# Editing a nanobody against a Vibrio thalassae diguanylate cyclase

The starting design is a 118-residue nanobody (VHH) set against a diguanylate cyclase from Vibrio thalassae, or possibly one domain of it. Nothing here is measured: all structures and binding effects are computed predictions.

Target sequence: MIIIDIDDFKNINDTYGHIQGDKVIKVVANTLRSLLNNDYVLARIGGEEFALAYVYQGFEYSYQLSQNICRSVREAKVNDACTSPVTVSVGCAIYEAATEFETLYEADKLMYAAKKQGKNRAVVELLSSREKRMSVID

Starting design: EVQLVESGGGLVQAGGSLRLSCAASGSTFSLSLMRWYRQAPGKQRELVASIGGGGSSYYVDSVKGRFTISRDNAENTLYLQMNSLKPEDTAVYYCWDLTVRGTIEAYWGQGTQVTVSS

Folding the sequences together gives this model.
Amino acid sequence: MIIIDIDDFKNINDTYGHIQGDKVIKVVANTLRSLLNNDYVLARIGGEEFALAYVYQGFEYSYQLSQNICRSVREAKVNDACTSPVTVSVGCAIYEAATEFETLYEADKLMYAAKKQGKNRAVVELLSSREKRMSVID
Amino acid sequence: EVQLVESGGGLVQAGGSLRLSCAASGSTFSLSLMRWYRQAPGKQRELVASIGGGGSSYYVDSVKGRFTISRDNAENTLYLQMNSLKPEDTAVYYCWDLTVRGTIEAYWGQGTQVTVSS
Repeated sequence: MIIIDIDDFKNINDTYGHIQGDKVIKVVANTLRSLLNNDYVLARIGGEEFALAYVYQGFEYSYQLSQNICRSVREAKVNDACTSPVTVSVGCAIYEAATEFETLYEADKLMYAAKKQGKNRAVVELLSSREKRMSVID
Repeated sequence: EVQLVESGGGLVQAGGSLRLSCAASGSTFSLSLMRWYRQAPGKQRELVASIGGGGSSYYVDSVKGRFTISRDNAENTLYLQMNSLKPEDTAVYYCWDLTVRGTIEAYWGQGTQVTVSS
């Protein structure tokens, strides 16, 4: 389970207006869809937040997906009016036999940890062992 | 369909206490992640606290030790106990629920006003 939040989204709205903020949301949503195969659920869960459920394919897959989310959003071109890169903070919680019930809460907690640790990054945890890895994108 | 209705807001003096409730109605599945948010006049909506279905909770620093999030799964009700209230806590408080029913769905309440006078 992955939770994604757009970094500094209020600042984007304040600087470029709400029409531009809406375009940023659409670009982020399209970027997320482009990274995924047919076996996923992606939902907008707040004004600037997304939740992603996908088929577990190993810890390394989840880590690389989380890292690619951060990278692909930062590299996405919104339009000529938005000159600053858009970034996201990502929490990824993995439990091979877990219900979505606890995995959502743990992914939320990891996403807020990513924000506290400097934004524009993912925190990924295998909940069965509590093994945690942080992905920082230059 | 889920509907969320907040209650328990009102006017209270600084140092006082309030208990907010959020009643969930309609069809409910996994109540896996619930949150309280607040929005002060002229400010953006901000997280206050989160709670998982197992009862684990997380708080923003400005409310730690003063607020307690809890849930009653038998009654489909989310609570926020607010103690040692400050004028800075004045806001509209919103309940938020994230559920999974073969897809991921988020629901917002209408909000309840909390006003803390000095």

Numbering is sequential along each chain, not by an antibody scheme. The binder's CDR1 and CDR2 lie along the target helix bearing E102, Y105, D108 and Y112. Binder R35 forms salt bridges with target E49 and D108. In CDR3, binder W96, L98 and A106 gather around target I45, while binder I104 rests on a hydrophobic patch of strand residues M1, V41, A43 and A51. Each step edits the running best and is compared with it.

## Step 1: L31R+G54D

L31R+G54D is computed to be unfavorable. Binder L31 in CDR1 grazes target F101, and G54 in CDR2 makes a backbone hydrogen bond to target E102. The variant has no reliable placement. An aspartate might repel E102, but the two edits cannot be separated.

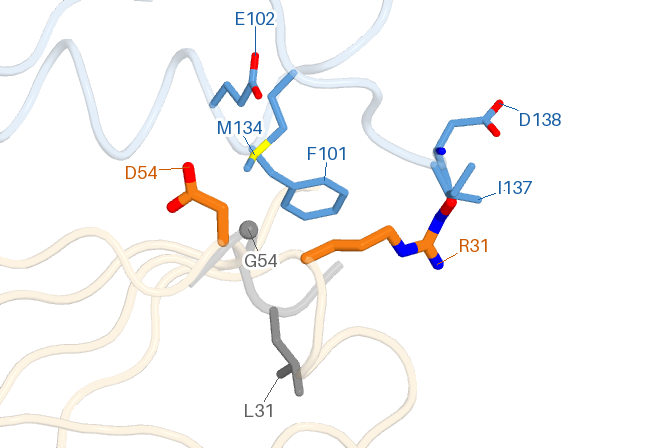
L31R+G54D near target F101 and E102, with old side chains in gray, new ones in orange and target residues in blue. In every panel, a dashed line is a polar contact in that particular model; some don't hold up in repeat predictions, and the text doesn't count them.

## Step 2: L31Y+L33I+G53I

With L31Y+L33I+G53I, predicted binding is reduced. Binder L33 in CDR1 sits against target Y105 and D108, while L31 and G53 only brush F101 and E102. Added bulk or branching may crowd the helix, though no dependable complex emerges to show it.

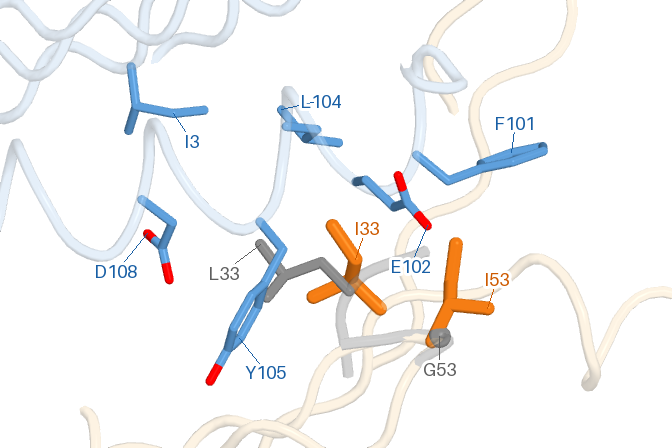
L33I+G53I beside target E102, Y105 and D108.

## Step 3: G53M+I104L

Computed binding goes down with G53M+I104L. Methionine adds a long side chain to CDR2 near target E102, and leucine reshapes the CDR3 residue covering the hydrophobic patch. The variant's position is uncertain, and either edit could be responsible.

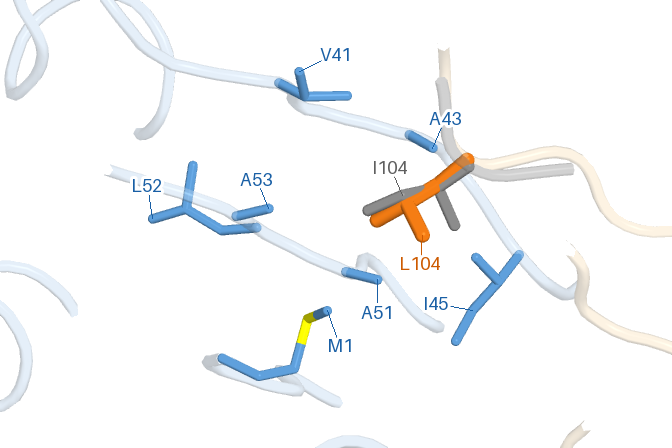
I104L over target M1, V41, A43 and A51.

## Step 4: G54K

G54K leaves predicted binding essentially unchanged. The binder's lysine keeps the backbone hydrogen bond to target E102 and also leans against that residue. The position evidently has room for a side chain, but the starting design remains the running best.

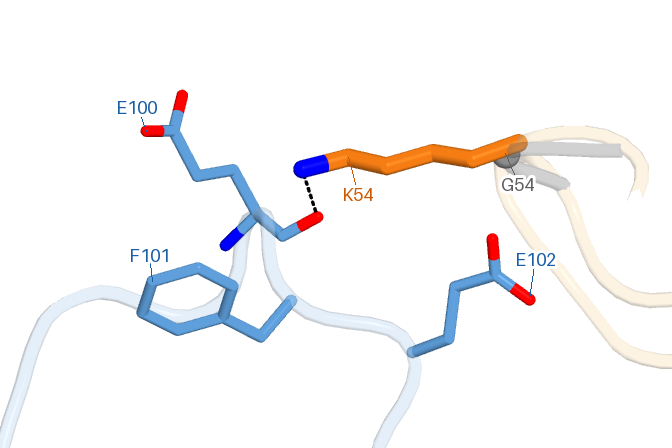
G54K next to target E100, F101 and E102.

## Step 5: L33G+S50A+A106D

L33G+S50A+A106D is predicted to be severely damaging, and no credible binding mode remains. The edits remove the leucine lying on target Y105 and D108, delete the CDR2 hydroxyl that bonds to D108, and put a charge where CDR3 meets hydrophobic I45. Each is a plausible cost.

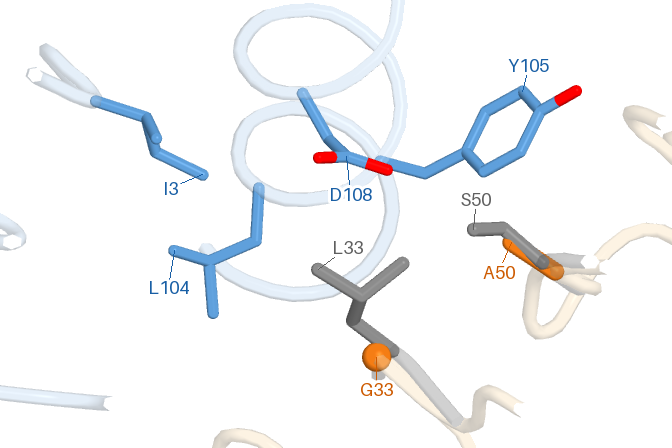
L33G+S50A near target Y105 and D108, with the variant laid onto the earlier design's pose.

## Step 6: S50I+Y58E

Predicted binding is reduced by S50I+Y58E. Isoleucine cannot make binder S50's hydrogen bond to target D108, and glutamate lacks the ring that Y58 lays on target Y112. With the variant's placement unresolved, either CDR2 loss may matter.

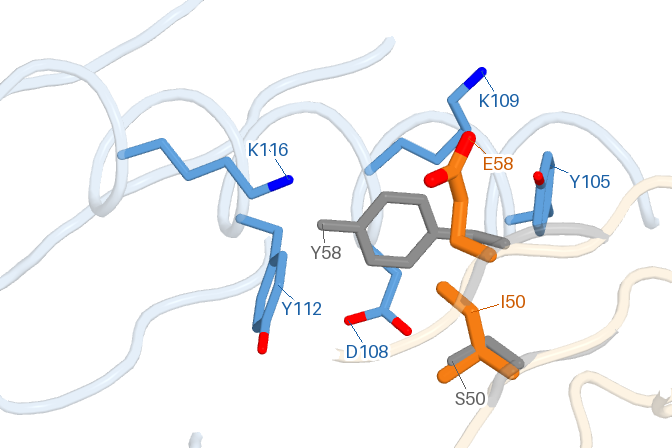
S50I+Y58E facing target D108, K109 and Y112.

## Step 7: L98F

L98F is computed to be unfavorable. Binder L98 in CDR3 nestles against target I45 and L104, whereas the phenylalanine variant cannot be positioned reliably. Both side chains are hydrophobic, so the ring is probably too large or too rigid here.

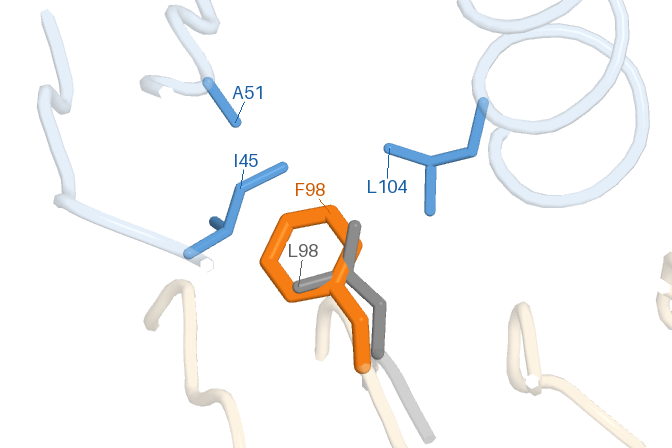
L98F among target I45, A51 and L104.

## Step 8: G54K+I104F

With G54K+I104F, predicted binding is improved, and the pair enters the running best. Binder K54 meets target E102 as before. Binder F104 keeps the isoleucine's contacts and extends to target L52, A53 and L104. Since G54K alone is neutral, the gain likely comes from the ring covering more of the patch.

Elsewhere, binder Y58 gains contact with target K109, V60 with Y112, and D61 forms a salt bridge with K116.

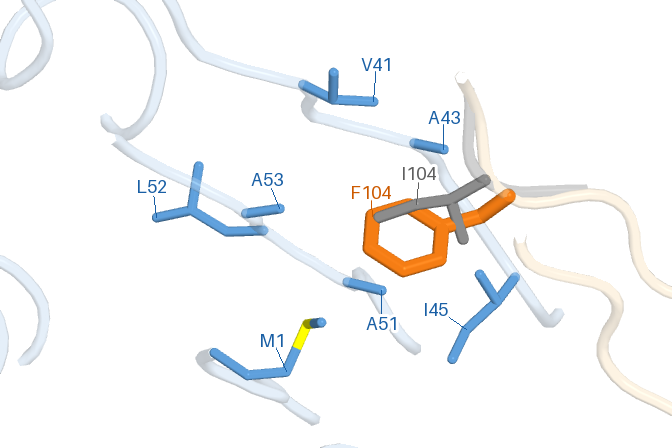
I104F over target M1, V41, A43, A51, L52 and A53.

## Step 9: S56Y

Computed binding goes down with S56Y. Binder S56 in CDR2 rests on target Y105. Tyrosine keeps that contact and reaches target K109, hydrogen bonding to it. These added contacts do not explain the decline.

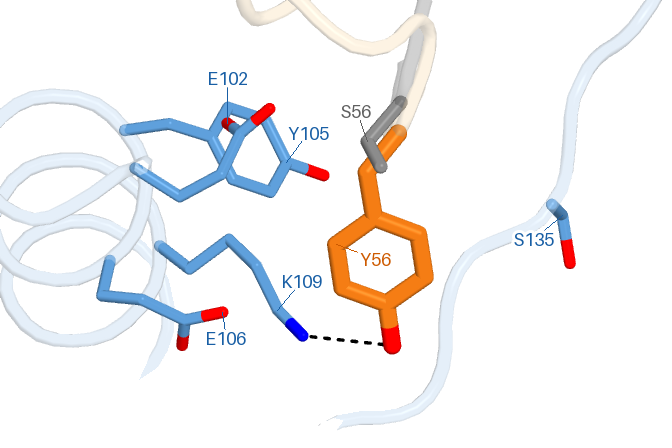
S56Y beside target Y105, E106 and K109.

## Step 10: I51K+G53P+S57N

I51K+G53P+S57N is computed to be strongly unfavorable. In the running best, binder I51 skims target Y105, while G53 and S57 make backbone hydrogen bonds to E102 and Y105. The variant has no trustworthy pose. Proline restricts the backbone and lacks an amide hydrogen, so it may disrupt CDR2, although it is not tested alone.

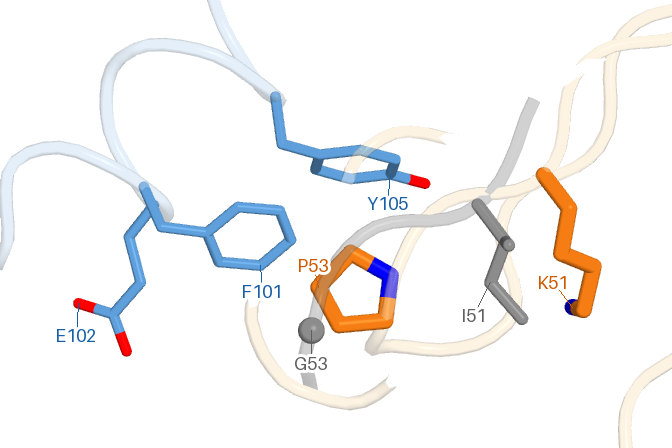
I51K+G53P near target F101, E102 and Y105.

## Step 11: K54L+F104I

K54L+F104I is predicted to be damaging. Binder L54 preserves the contacts with target E102 and adds F101. Binder I104 holds only target V41, A43 and A51, losing M1, L52, A53 and L104. The shrunken coverage is the likelier cause, though K54L may contribute.

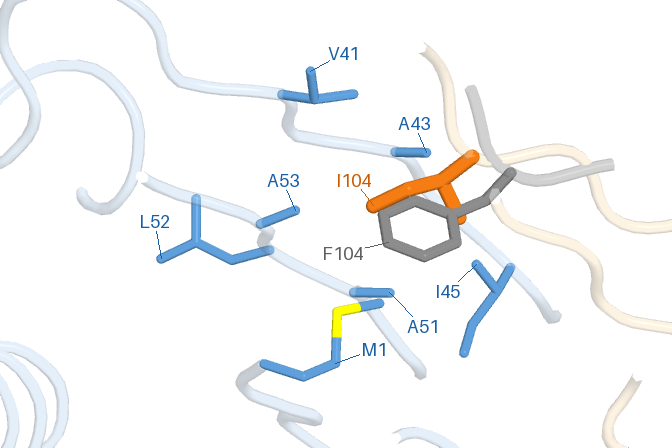
F104I over target V41, A43 and A51.

## Step 12: G55T

G55T sends computed binding down sharply, leaving no reliable model of the complex. Binder G55 in CDR2 hardly reaches target E102, so direct contacts explain little. The loop may need a backbone conformation that glycine allows and β-branched threonine resists.

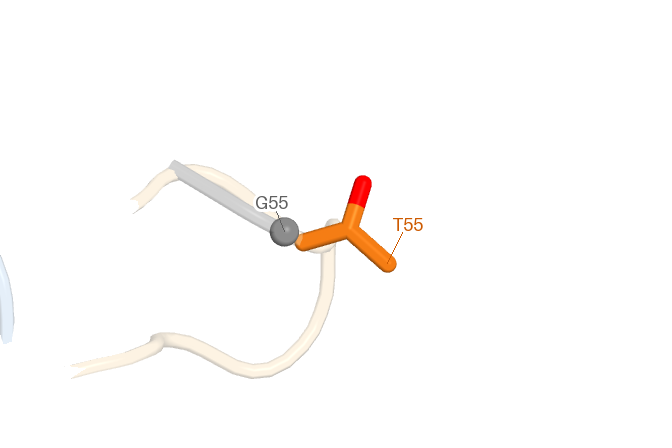
G55T, with no target residue close enough to be drawn.

## Step 13: S56R

S56R is predicted to be advantageous and joins the running best. The binder's arginine stays on target Y105 and adds a salt bridge with E106. That pairing, which neither serine nor tyrosine offers, appears to outweigh the nearby positive charges of target K109 and R130.

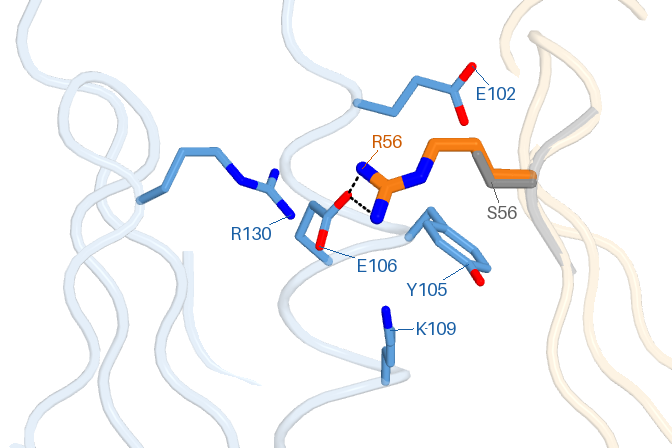
S56R among target Y105, E106, K109 and R130.

## Step 14: L33I+R35Y+G52H

Predicted binding is greatly reduced with L33I+R35Y+G52H. Tyrosine cannot form binder R35's salt bridges with target E49 and D108. Isoleucine alters the side chain lying on target L104, Y105 and D108, and histidine adds bulk near E102 and Y105. The variant cannot be placed with confidence, and no single edit can be blamed.

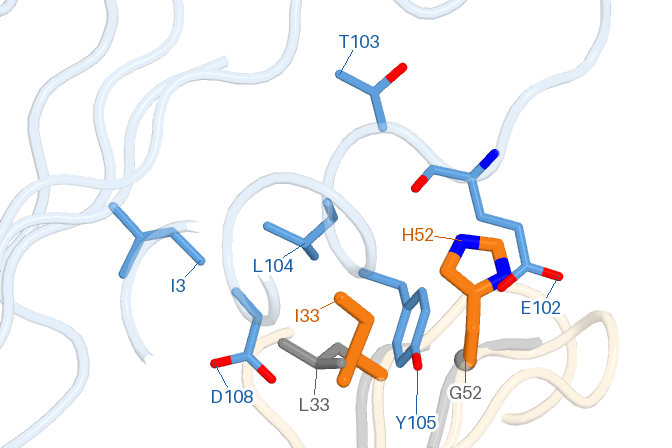
L33I+G52H near target E102, L104, Y105 and D108, with the variant laid onto the earlier design's pose.

## Step 15: L31S+Y58F+V100L

L31S+Y58F+V100L is computed to be favorable, and all three edits are carried forward. Binder S31 settles on target F101, where leucine by now has no steady contact. F58 keeps the ring against target Y105, D108, K109 and Y112 but gives up the tyrosine's hydrogen bond to D108. In CDR3, L100 lightly touches target M1, V41 and A53, where valine grazed L104. The source of the gain is unclear, but the hydroxyl at binder position 58 seems dispensable.

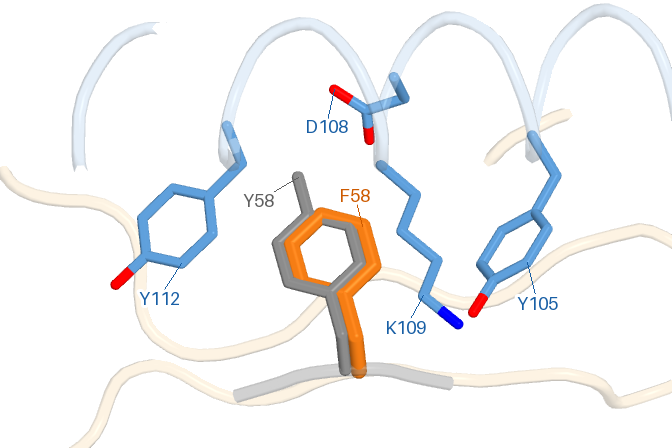
Y58F against target Y105, D108, K109 and Y112.

## Step 16: T99R+R101S

T99R+R101S is predicted to be tolerated, with no clear gain, so the running best stays. Neither CDR3 position holds a lasting target contact before or after, and net charge is unchanged, which fits the neutral result.

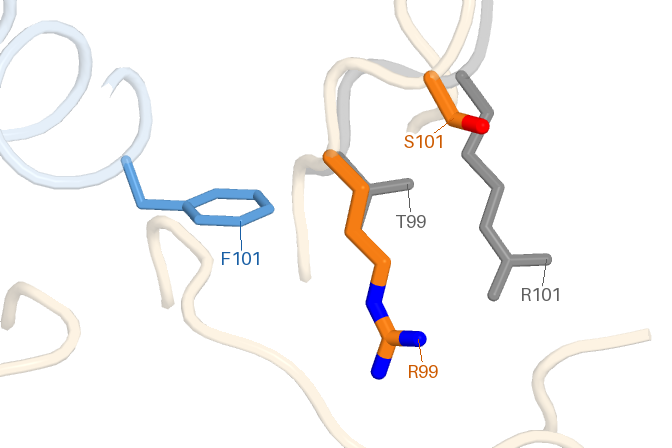
T99R+R101S with target F101.

## Step 17: G52A+F104V

Computed binding goes down steeply with G52A+F104V. Alanine adds a methyl where binder G52 passes close to target E102 and Y105, and valine offers much less surface to the hydrophobic patch. No convincing pose results, and both edits may contribute.

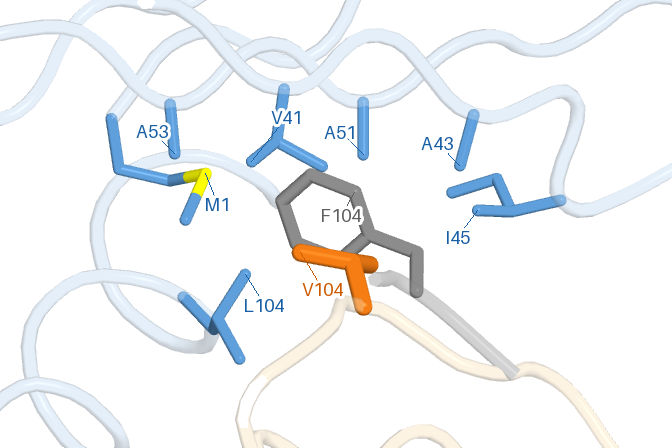
F104V over target M1, V41, A43, A51 and A53.

## Step 18: F104I

F104I is computed to be unfavorable. The binder's isoleucine again reaches only target V41, A43 and A51. Binder K64 also moves away from the like charge of target K116, which does not rescue the result. This lone edit supports the inference that the ring's broader coverage matters.

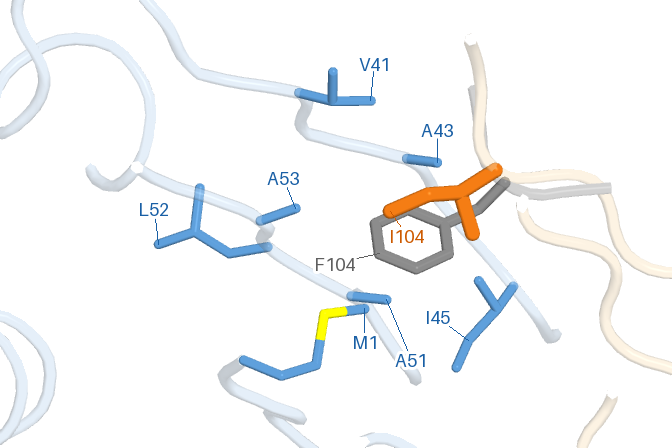
F104I over target M1, V41, A43, A51, L52 and A53.

## The final design

The overall best comes from step 15 and carries L31S+G54K+S56R+Y58F+V100L+I104F. Its predicted binding is greatly improved over the start, and its modelled interface is moderately confident. In that model, binder K54 also forms a salt bridge with target E100.

Final design: EVQLVESGGGLVQAGGSLRLSCAASGSTFSSSLMRWYRQAPGKQRELVASIGGKGRSFYVDSVKGRFTISRDNAENTLYLQMNSLKPEDTAVYYCWDLTLRGTFEAYWGQGTQVTVSS

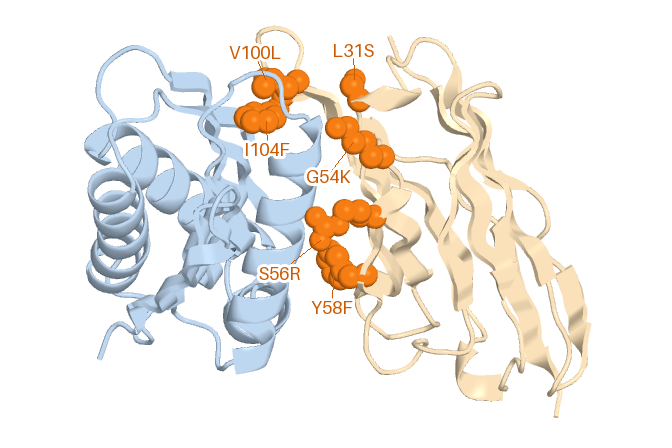
The whole final complex, with the target in pale blue, the binder in pale orange and side chains that differ from the start as orange spheres.

## What this target wants from a binder

The predictions favor phenylalanine at binder position 104, spanning the hydrophobic strand patch, and arginine at 56, pairing with target E106. Near target I45, they prefer leucine to phenylalanine at binder position 98.

The modelled interface also rests on binder R35 and S50 as polar partners for target D108, R35 and Y37 for E49, W96 and A106 against I45, and L33 and an aromatic ring at 58 along the helix. These are not varied singly, so their individual importance is less certain.

The predictions argue against aliphatic replacements at binder position 104, tyrosine at 56 and threonine at 55. Replacing binder G52 or G53 also looks risky, although it is only tried alongside other edits. Binder positions 54, 99 and 101 appear more forgiving.